# Substitutions in a minibinder against a polymerase nucleotidyl transferase domain-containing protein

The target was a polymerase nucleotidyl transferase domain-containing protein from the TACK group.

Target sequence: MSFDIYIEEGEKALEALRKYREVAEKVKEAARKIAGNAKVYVFGSALTGRYTAASDIDILIVADIGKEEATLLKAEIYKTVDAPVEVHVATQEQFERWYKRFIHRLEEI

Starting binder sequence: NEEEEEEEEEEIEETARGIRKLRRLLDEAEEEAPESAEEIRLLRRILQIAEEILQDYARDPARRIRQARSFRRIMKEVLRFLFDRIEEIRRRSQ

Predicted structure:
């Protein structure tokens, strides 16, 4: 019985990774409720296809909001999106300075 | 396994204690710094979401299996952020 749930949850995790765009669209919907015209990108193993059931979907949200609103946003996304995501929030300046320059591959959702 | 389940339950209880402590600190900050009431309302909203996350996590074995690392990351980040902001508000009011 406990083995069955571990297998089922592992399969759900792999399915979420295969369908990362659908997961990211849910994240984008949640982000726009708090941050308006937030832009959402995916990077990391979800894009390369080199993931396991233990992998997270790396999602970058670009929005010009302060630290308090960013923390609220991350918490809301975790609460409402039932998938293994790792959410990063950056201002446009942080995006240009760091993410755009140092992440090899970004897919905008 | 039984050891992993005990560690998860202790983690949940520790997180619940942290949330209760932060709620008390927010109550104190509100008394000490009424001029920060708007920011304190936002922090309470964040704390409420953190409590809801904990409750959902505690009730759902499937979510624990899928999202244990994400839970730890978000709760650590949120609770530390709240603590730091509350302390800053209280320091400014003194």
């Amino acid at each position: 019985m406990s083995f069955d749930i571990y297998i089922e949850e592992g399969e759900k995790a792999l399915e979420a990774l295969r369908k990362y765009r659908e997961v990211a669209e849910k994240v984008k919907e949640a982000a726009r409720k708090i941050a308006g015209n937030a832009k959402v990108y995916v990077f990391g193993s979800a894009l390369t296809g080199r993931y396991t059931a233990a992998s997270d979907i790396d999602i970058l949200i670009v929005a010009d909001i302060g630290k308090e609103e960013a923390t609220l946003l991350k918490a809301e996304i975790y609460k409402t999106v039932d998938a293994p995501v790792e959410v990063h929030v950056a201002t446009q300046e942080q995006f240009e300075r760091w993410y755009k320059r140092f992440i090899h591959r970004l897919e905008e959702i | 396994n039984e050891e992993e389940e005990e560690e998860e339950e202790e983690e949940i209880e520790e997180t619940a204690r942290g949330i209760r402590k932060l709620r008390r600190l927010l109550d104190e900050a509100e008394e000490e710094a009424p001029e920060s009431a708007e920011e304190i309302r936002l922090l309470r909203r964040i704390l409420q979401i953190a409590e809801e996350i904990l409750q959902d996590y505690a009730r759902d074995p499937a979510r624990r299996i899928r999202q244990a690392r994400s839970f730890r990351r978000i709760m650590k980040e949120v609770l530390r952020f709240l603590f730091d902001r509350i302390e800053e508000i209280r320091r400014r009011s003194q």

All structures and binding outcomes described here were computed, and none was tested by experiment.

## The N-terminus and the central interface

The first variant carried N1S, in the loop at the binder's N-terminus, where Asn1 grazed target Tyr6. Predicted binding was essentially unchanged, and the starting design was retained. Ser1 made the same marginal contact.

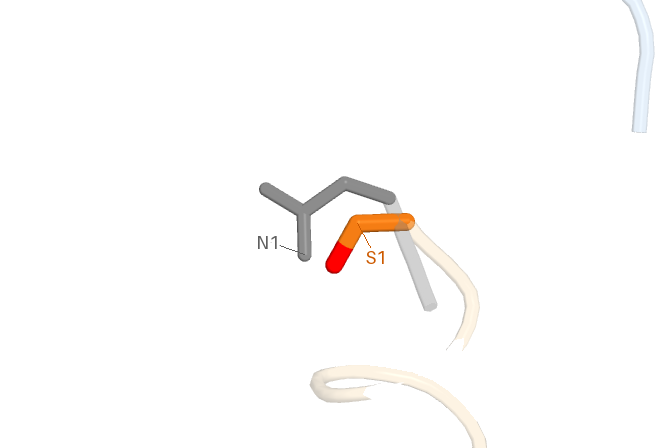
Close-up of N1S, with the old side chain in gray and the new one in orange; target residues, blue in close-ups, are too distant to be drawn here. Dashes in these pictures mark polar contacts in a single prediction; the discussion ignores those that don't recur across predictions.

Q67M altered binder helix 3, where Gln67 hydrogen-bonded to the backbone of target Ala83. This variant was predicted to bind more tightly and became the best design so far. Met67 lay against target Tyr78, Ala83 and Pro84, and binder Ala62 gained contact with target Ile5. A flexible, nonpolar side chain probably suited this largely hydrophobic patch better than an amide, which is costly to remove from water.

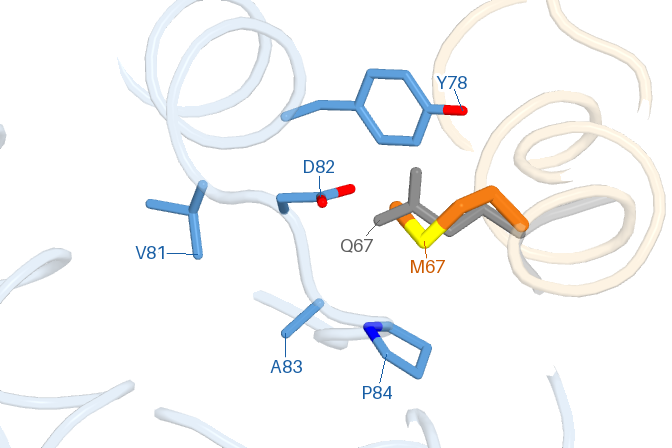
Q67M with target Tyr78 and the loop from Val81 to Pro84.

N1S was then made in the Met67 design, in which binder Asn1 had no persistent contact with the target. Predicted binding stayed about level, and the substitution was not kept. Ser1 only brushed target Tyr6.

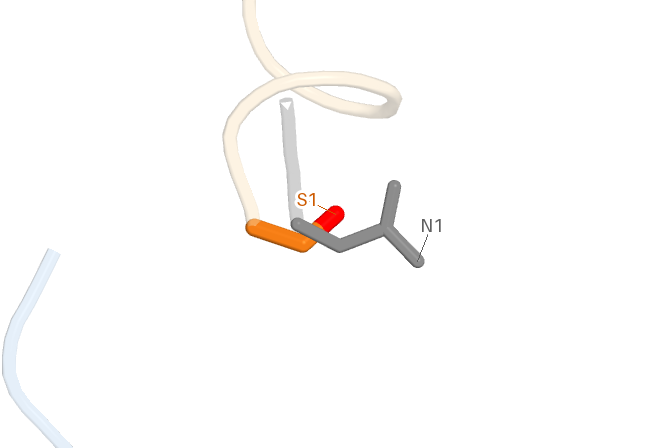
N1S at the binder's N-terminus, with no target residue near enough to be drawn.

In binder helix 2, I53A shortened an isoleucine that rested on target Ala75, Tyr78 and Lys79. The substitution was predicted to weaken binding and was discarded. Ala53 reached only Tyr78 of these, and binder Ala62 lost contact with target Ile5. A methyl group was likely too small to cover this face of the target helix.

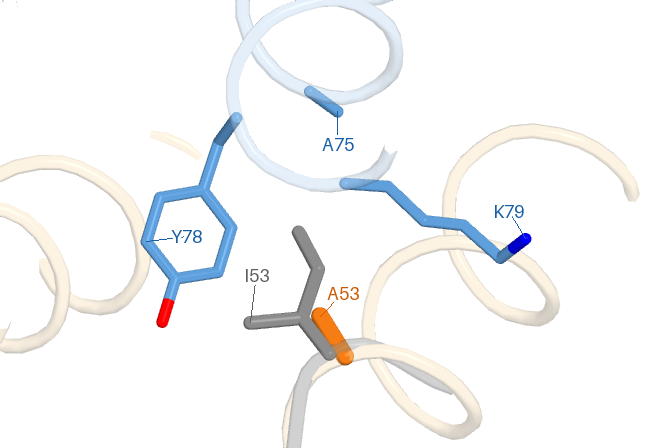
I53A beside target Ala75, Tyr78 and Lys79.

## The target's acidic residues and the surface around Tyr78

R69M replaced an arginine in binder helix 3 that formed a salt bridge with target Asp56 and a hydrogen bond to the backbone of target Ala54. The variant was predicted to bind more weakly, so Arg69 stayed. Met69 made no lasting target contact, although binder Arg45 gained a salt bridge with target Glu76. Methionine can supply neither the charge nor the hydrogen-bond donors of arginine, which probably accounted for the decline.

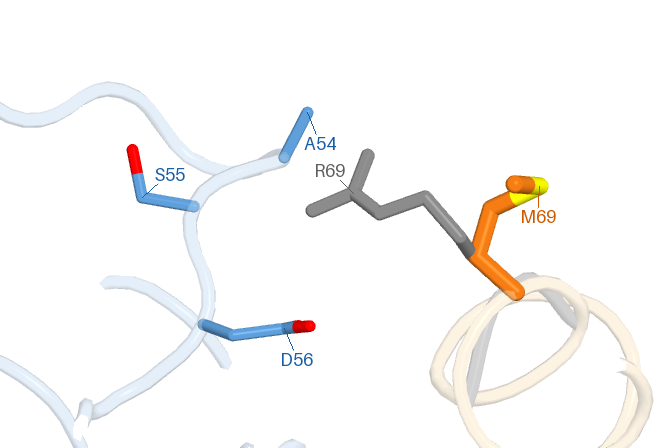
R69M with target Ala54, Ser55 and Asp56.

E39R reversed a charge in binder helix 2, where Glu39 sat near the likewise negative target Glu68. It made no appreciable difference to predicted binding and was not adopted. Arg39 contacted Glu68 and formed a salt bridge with it. However, binder Arg85 lost its own bridge to that residue and lay near the positive target Lys67, while binder Arg45 left target Leu72. The gains and losses may have cancelled.

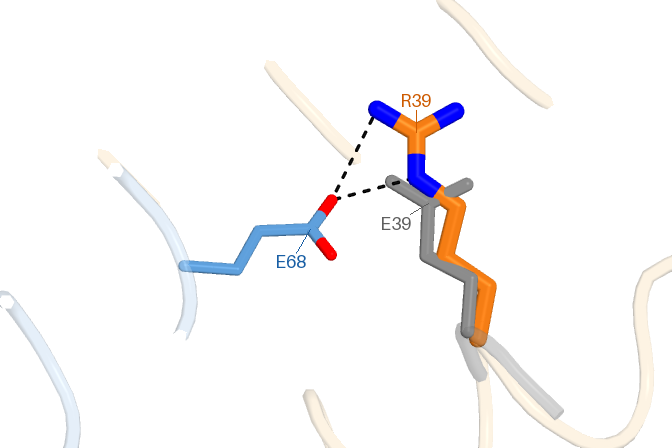
E39R opposite target Glu68.

The next substitution, R73H, removed an arginine in binder helix 3 that paired with target Asp56 and lay against target Glu86. The variant was predicted to bind about as tightly as the best design so far, which was retained. His73 merely skimmed target Tyr78, and binder Met67 lost contact with that ring. A new hydrogen bond from binder Ser70 to the backbone of target Val85 may have compensated, or the original salt bridge may have contributed little.

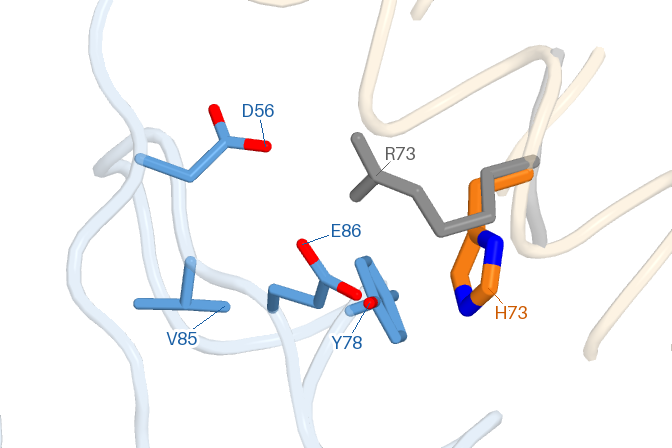
R73H with target Asp56, Tyr78, Val85 and Glu86.

R66N changed binder Arg66, which formed salt bridges from helix 3 to target Glu9 and Asp82 while lying near target Lys12. Predicted binding was much weaker, and the arginine was kept. Asn66 touched Glu9 and hydrogen-bonded to its backbone, but the bridges disappeared, as did a hydrogen bond from binder Arg63 to the backbone of target Tyr78. A long, positive side chain appeared necessary to link these separate acidic sites.

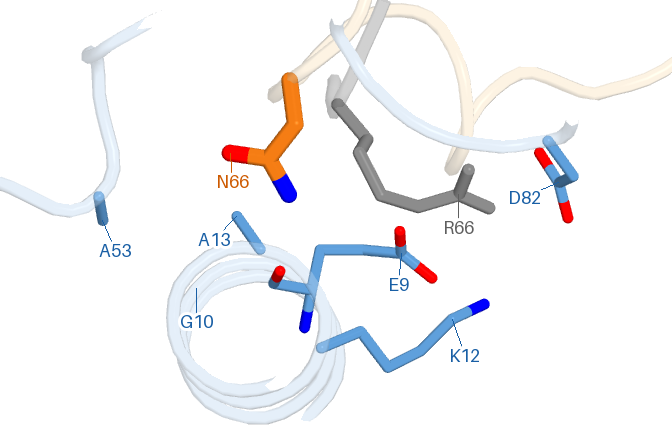
R66N among target residues including Glu9, Lys12, Ala13 and Asp82.

With I74M, an unbranched side chain replaced the isoleucine of binder helix 3 that nestled against target Lys74, Ala75 and Tyr78. The prediction showed little change in binding, and Ile74 remained. Met74 kept only the Tyr78 contact, while binder Arg66 gained target Ala13 and binder Val78 gained target Thr71. Packing seemed to have been redistributed without net benefit.

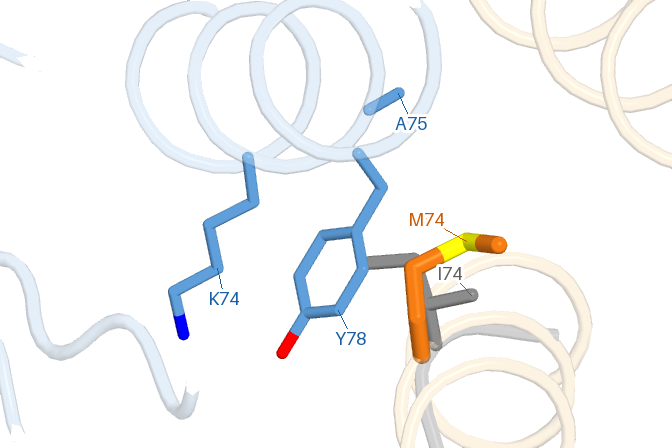
Binder substitution I74M facing target Lys74, Ala75 and Tyr78.

R69I placed a branched hydrophobic residue where binder Arg69 engaged target Asp56 and the Ala54 backbone. It was predicted to weaken binding and was dropped. Ile69 made only glancing contact with Asp56. Together with R69M, this suggested that nonpolar bulk could not replace polar interactions with this target loop.

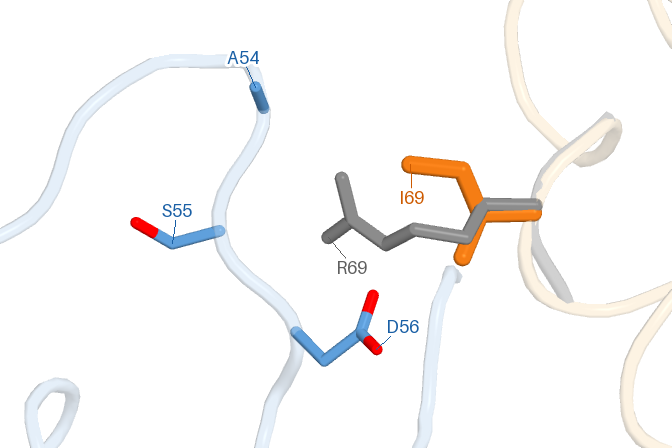
R69I next to the target segment from Ala54 to Asp56.

S70W put a large aromatic ring in binder helix 3, where Ser70 sat against target Tyr78. The variant was predicted to bind more weakly and was set aside. Trp70 contacted target Tyr78, Val85 and Val87, although binder Ala62 lost target Ile5. The broader contact did not explain the outcome; one possibility is that the ring crowded a closely fitting site.

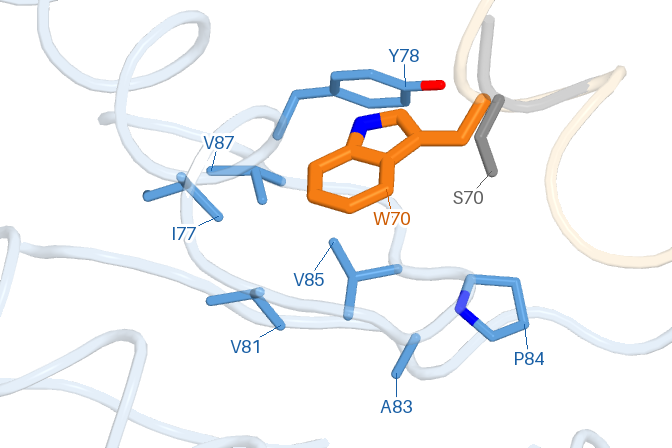
S70W among target residues including Tyr78, Pro84, Val85 and Val87.

A62G removed a methyl group near the start of binder helix 3, where Ala62 contacted target Ile5 and Glu9. The substitution was predicted to strengthen binding and was carried forward with Q67M. Gly62 scarcely reached either residue. Binder Arg66 gained target Ala13, whereas binder Met67 lost target Pro84 and binder Arg63 lost its hydrogen bond to target Tyr78. These contacts offered no clear explanation, though glycine may have let the helix settle differently against the target.

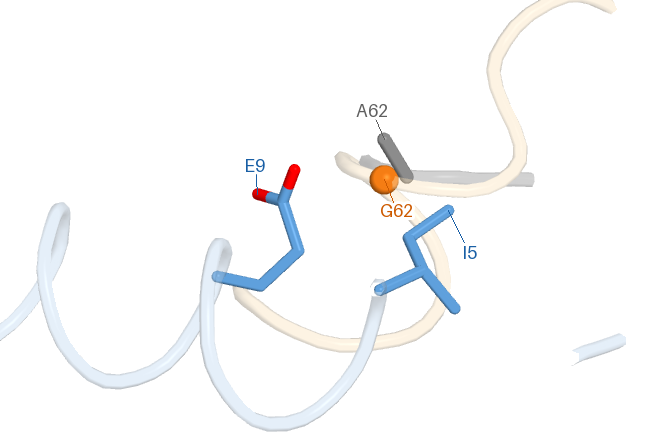
A62G with target Ile5 and Glu9.

## The target helix from Lys67 to Thr80 and its adjoining loop

I53A was next made in the design carrying Gly62 and Met67, where binder Ile53 still covered target Ala75, Tyr78 and Lys79. This variant was predicted to bind far more weakly and was rejected. Ala53 retained Tyr78 and Lys79 but lost Ala75, and among other shifts binder Ser70 came away from Tyr78. Both alanine variants lacked the Ala75 contact, consistent with a need for more hydrophobic bulk at this position.

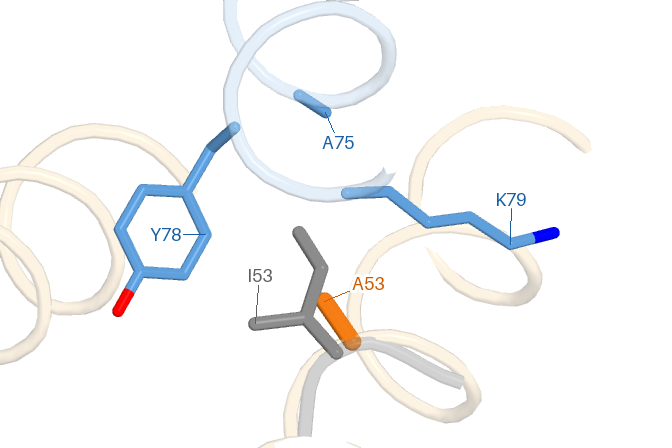
I53A against target Ala75, Tyr78 and Lys79.

I49T+D56R+F81L altered both contacting helices of the binder. In helix 2, Ile49 rested on target Ala75, Glu76 and Lys79, and Asp56 lightly touched target Lys79. In helix 3, Phe81 lay across target Lys67, Glu68 and Thr71. The combination was predicted to bind more tightly and became the best design so far.

Binder Thr49 kept its predecessor's contacts and added a hydrogen bond to target Glu76, binder Arg56 hydrogen-bonded to the backbone of target Lys79, and binder Leu81 touched the same residues as the phenylalanine had. Binder Leu43 and Ile46 also reached target Glu68, and binder Ser70 bonded to the backbone of target Val85. Adding hydrogen bonds while preserving packing plausibly helped, but no substitution could be credited individually.

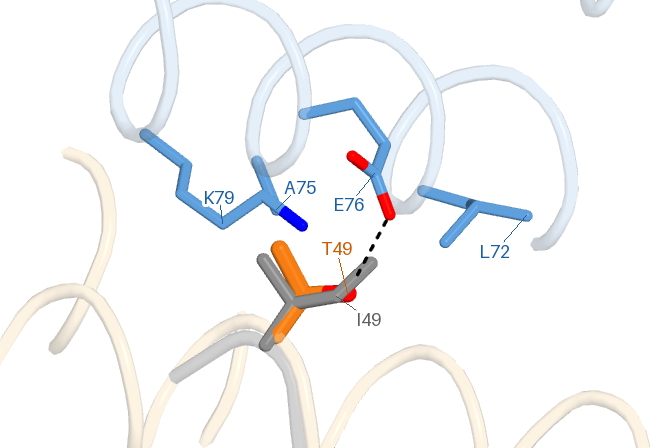
I49T with target Leu72, Ala75, Glu76 and Lys79.

E39K introduced a positive charge where binder Glu39 lay against target Glu68. Predicted binding was comparable, and the glutamate stayed. Lys39 formed a salt bridge with Glu68, while binder Leu43 lost contact with it. As with E39R, pairing the charges brought no evident advantage, perhaps because water screens them at the edge of the interface.

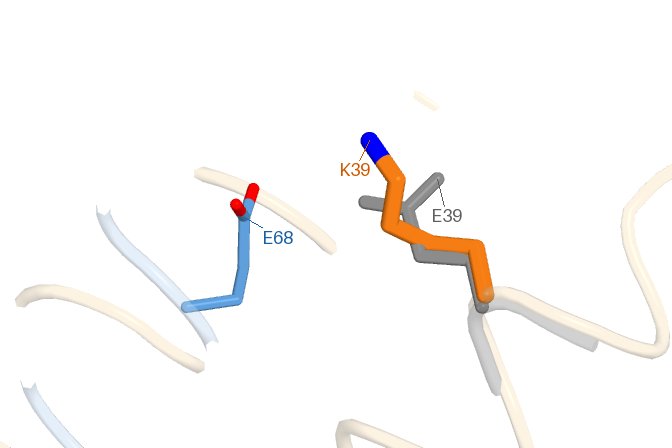
E39K beside target Glu68.

In E52K+I53Q+R85L, the binder residues replaced were Glu52, salt-bridged to target Lys79; Ile53, seated on target Ala75, Tyr78 and Lys79; and Arg85 of helix 3, salt-bridged to target Glu68. The combination was predicted to weaken binding greatly and was discarded. The binder could not be placed reliably on the target, so new contacts could not be assigned. Repulsion from Lys79, a polar amide at a hydrophobic site and the loss of the Glu68 bridge were all possible causes.

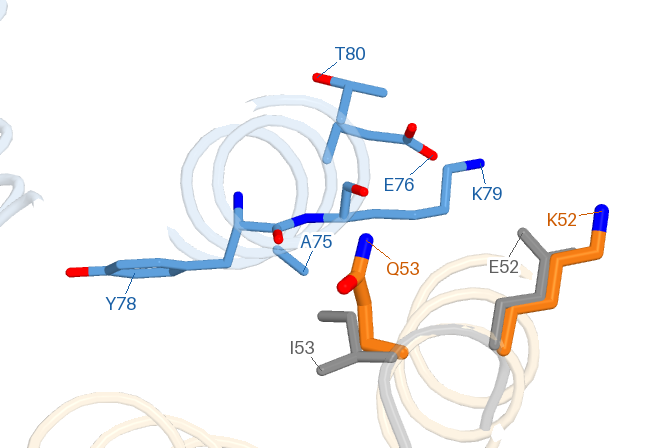
I53Q and E52K, overlaid on the earlier design's pose, with target Ala75, Glu76, Tyr78, Lys79 and Thr80.

R63L replaced an arginine in binder helix 3 that formed a salt bridge with target Asp82. The effect on predicted binding was negligible, and Arg63 was retained. Leu63 leaned against Asp82, and binder Arg66 also lost its bridge to that residue. New hydrogen bonds, from binder Glu4 to target Tyr6 and from binder Arg56 to the backbone of target Tyr78, may have offset these losses.

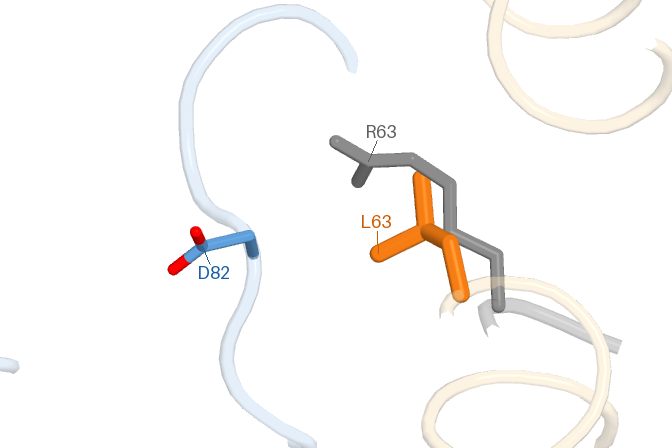
R63L next to target Asp82.

L43M+E52R+M67P changed binder Leu43, which touched target Glu68 from helix 2; binder Glu52, which paired with target Lys79; and binder Met67, which contacted target Ala83. The variant was predicted to bind much more weakly and was not kept. No dependable model of its complex emerged. Proline may have distorted helix 3, and Arg52 may have repelled Lys79, but the effects of the three substitutions could not be separated.

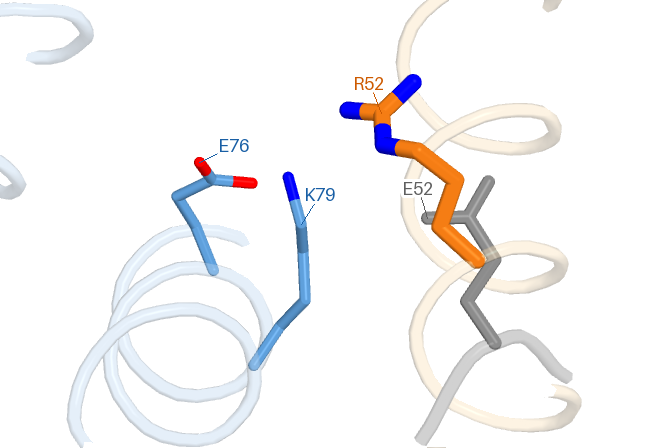
E52R with target Glu76 and Lys79.

## The interface as a whole

The best design overall carried I49T+D56R+A62G+M67 from Q67M+F81L. Its interface was modelled with confidence, and it was predicted to bind far more tightly than the starting design.

Final binder sequence: NEEEEEEEEEEIEETARGIRKLRRLLDEAEEEAPESAEEIRLLRRILQTAEEILQRYARDPGRRIRMARSFRRIMKEVLRLLFDRIEEIRRRSQ

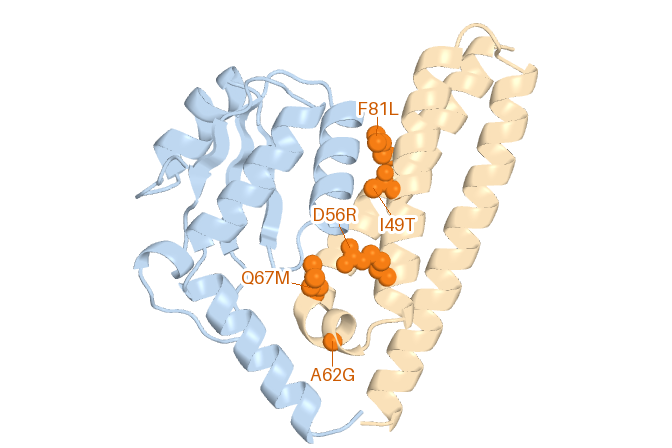
The final complex, with the target in pale blue, the binder in pale orange and the side chains that differ from the start as orange spheres.

The predictions favored a hydrophobic centre against target Ala75, Tyr78 and Ala83. On the binder, this meant isoleucine rather than alanine at position 53 and methionine rather than glutamine at 67, with either isoleucine or methionine at 74. Beside this centre, they favored binder Arg66, reaching target Glu9 and Asp82, and binder Arg69, facing the target loop around Ala54 and Asp56. Smaller residues were preferred at binder positions 62 (glycine over alanine) and 70 (serine over tryptophan). Binder Thr49, Arg56 and Leu81 were favored as a set, combining hydrogen bonds with packing along the target helix.

The predictions argued against shrinking binder position 53, putting a short neutral residue at 66, making 69 nonpolar or placing a large ring at 70. A positive charge at binder position 52 and proline at 67 were also suspect, although they appeared only alongside other substitutions. Salt bridges varied in importance: those of binder Arg63 and Arg73 could each be given up with little predicted cost, and adding one at binder position 39 brought no predicted gain.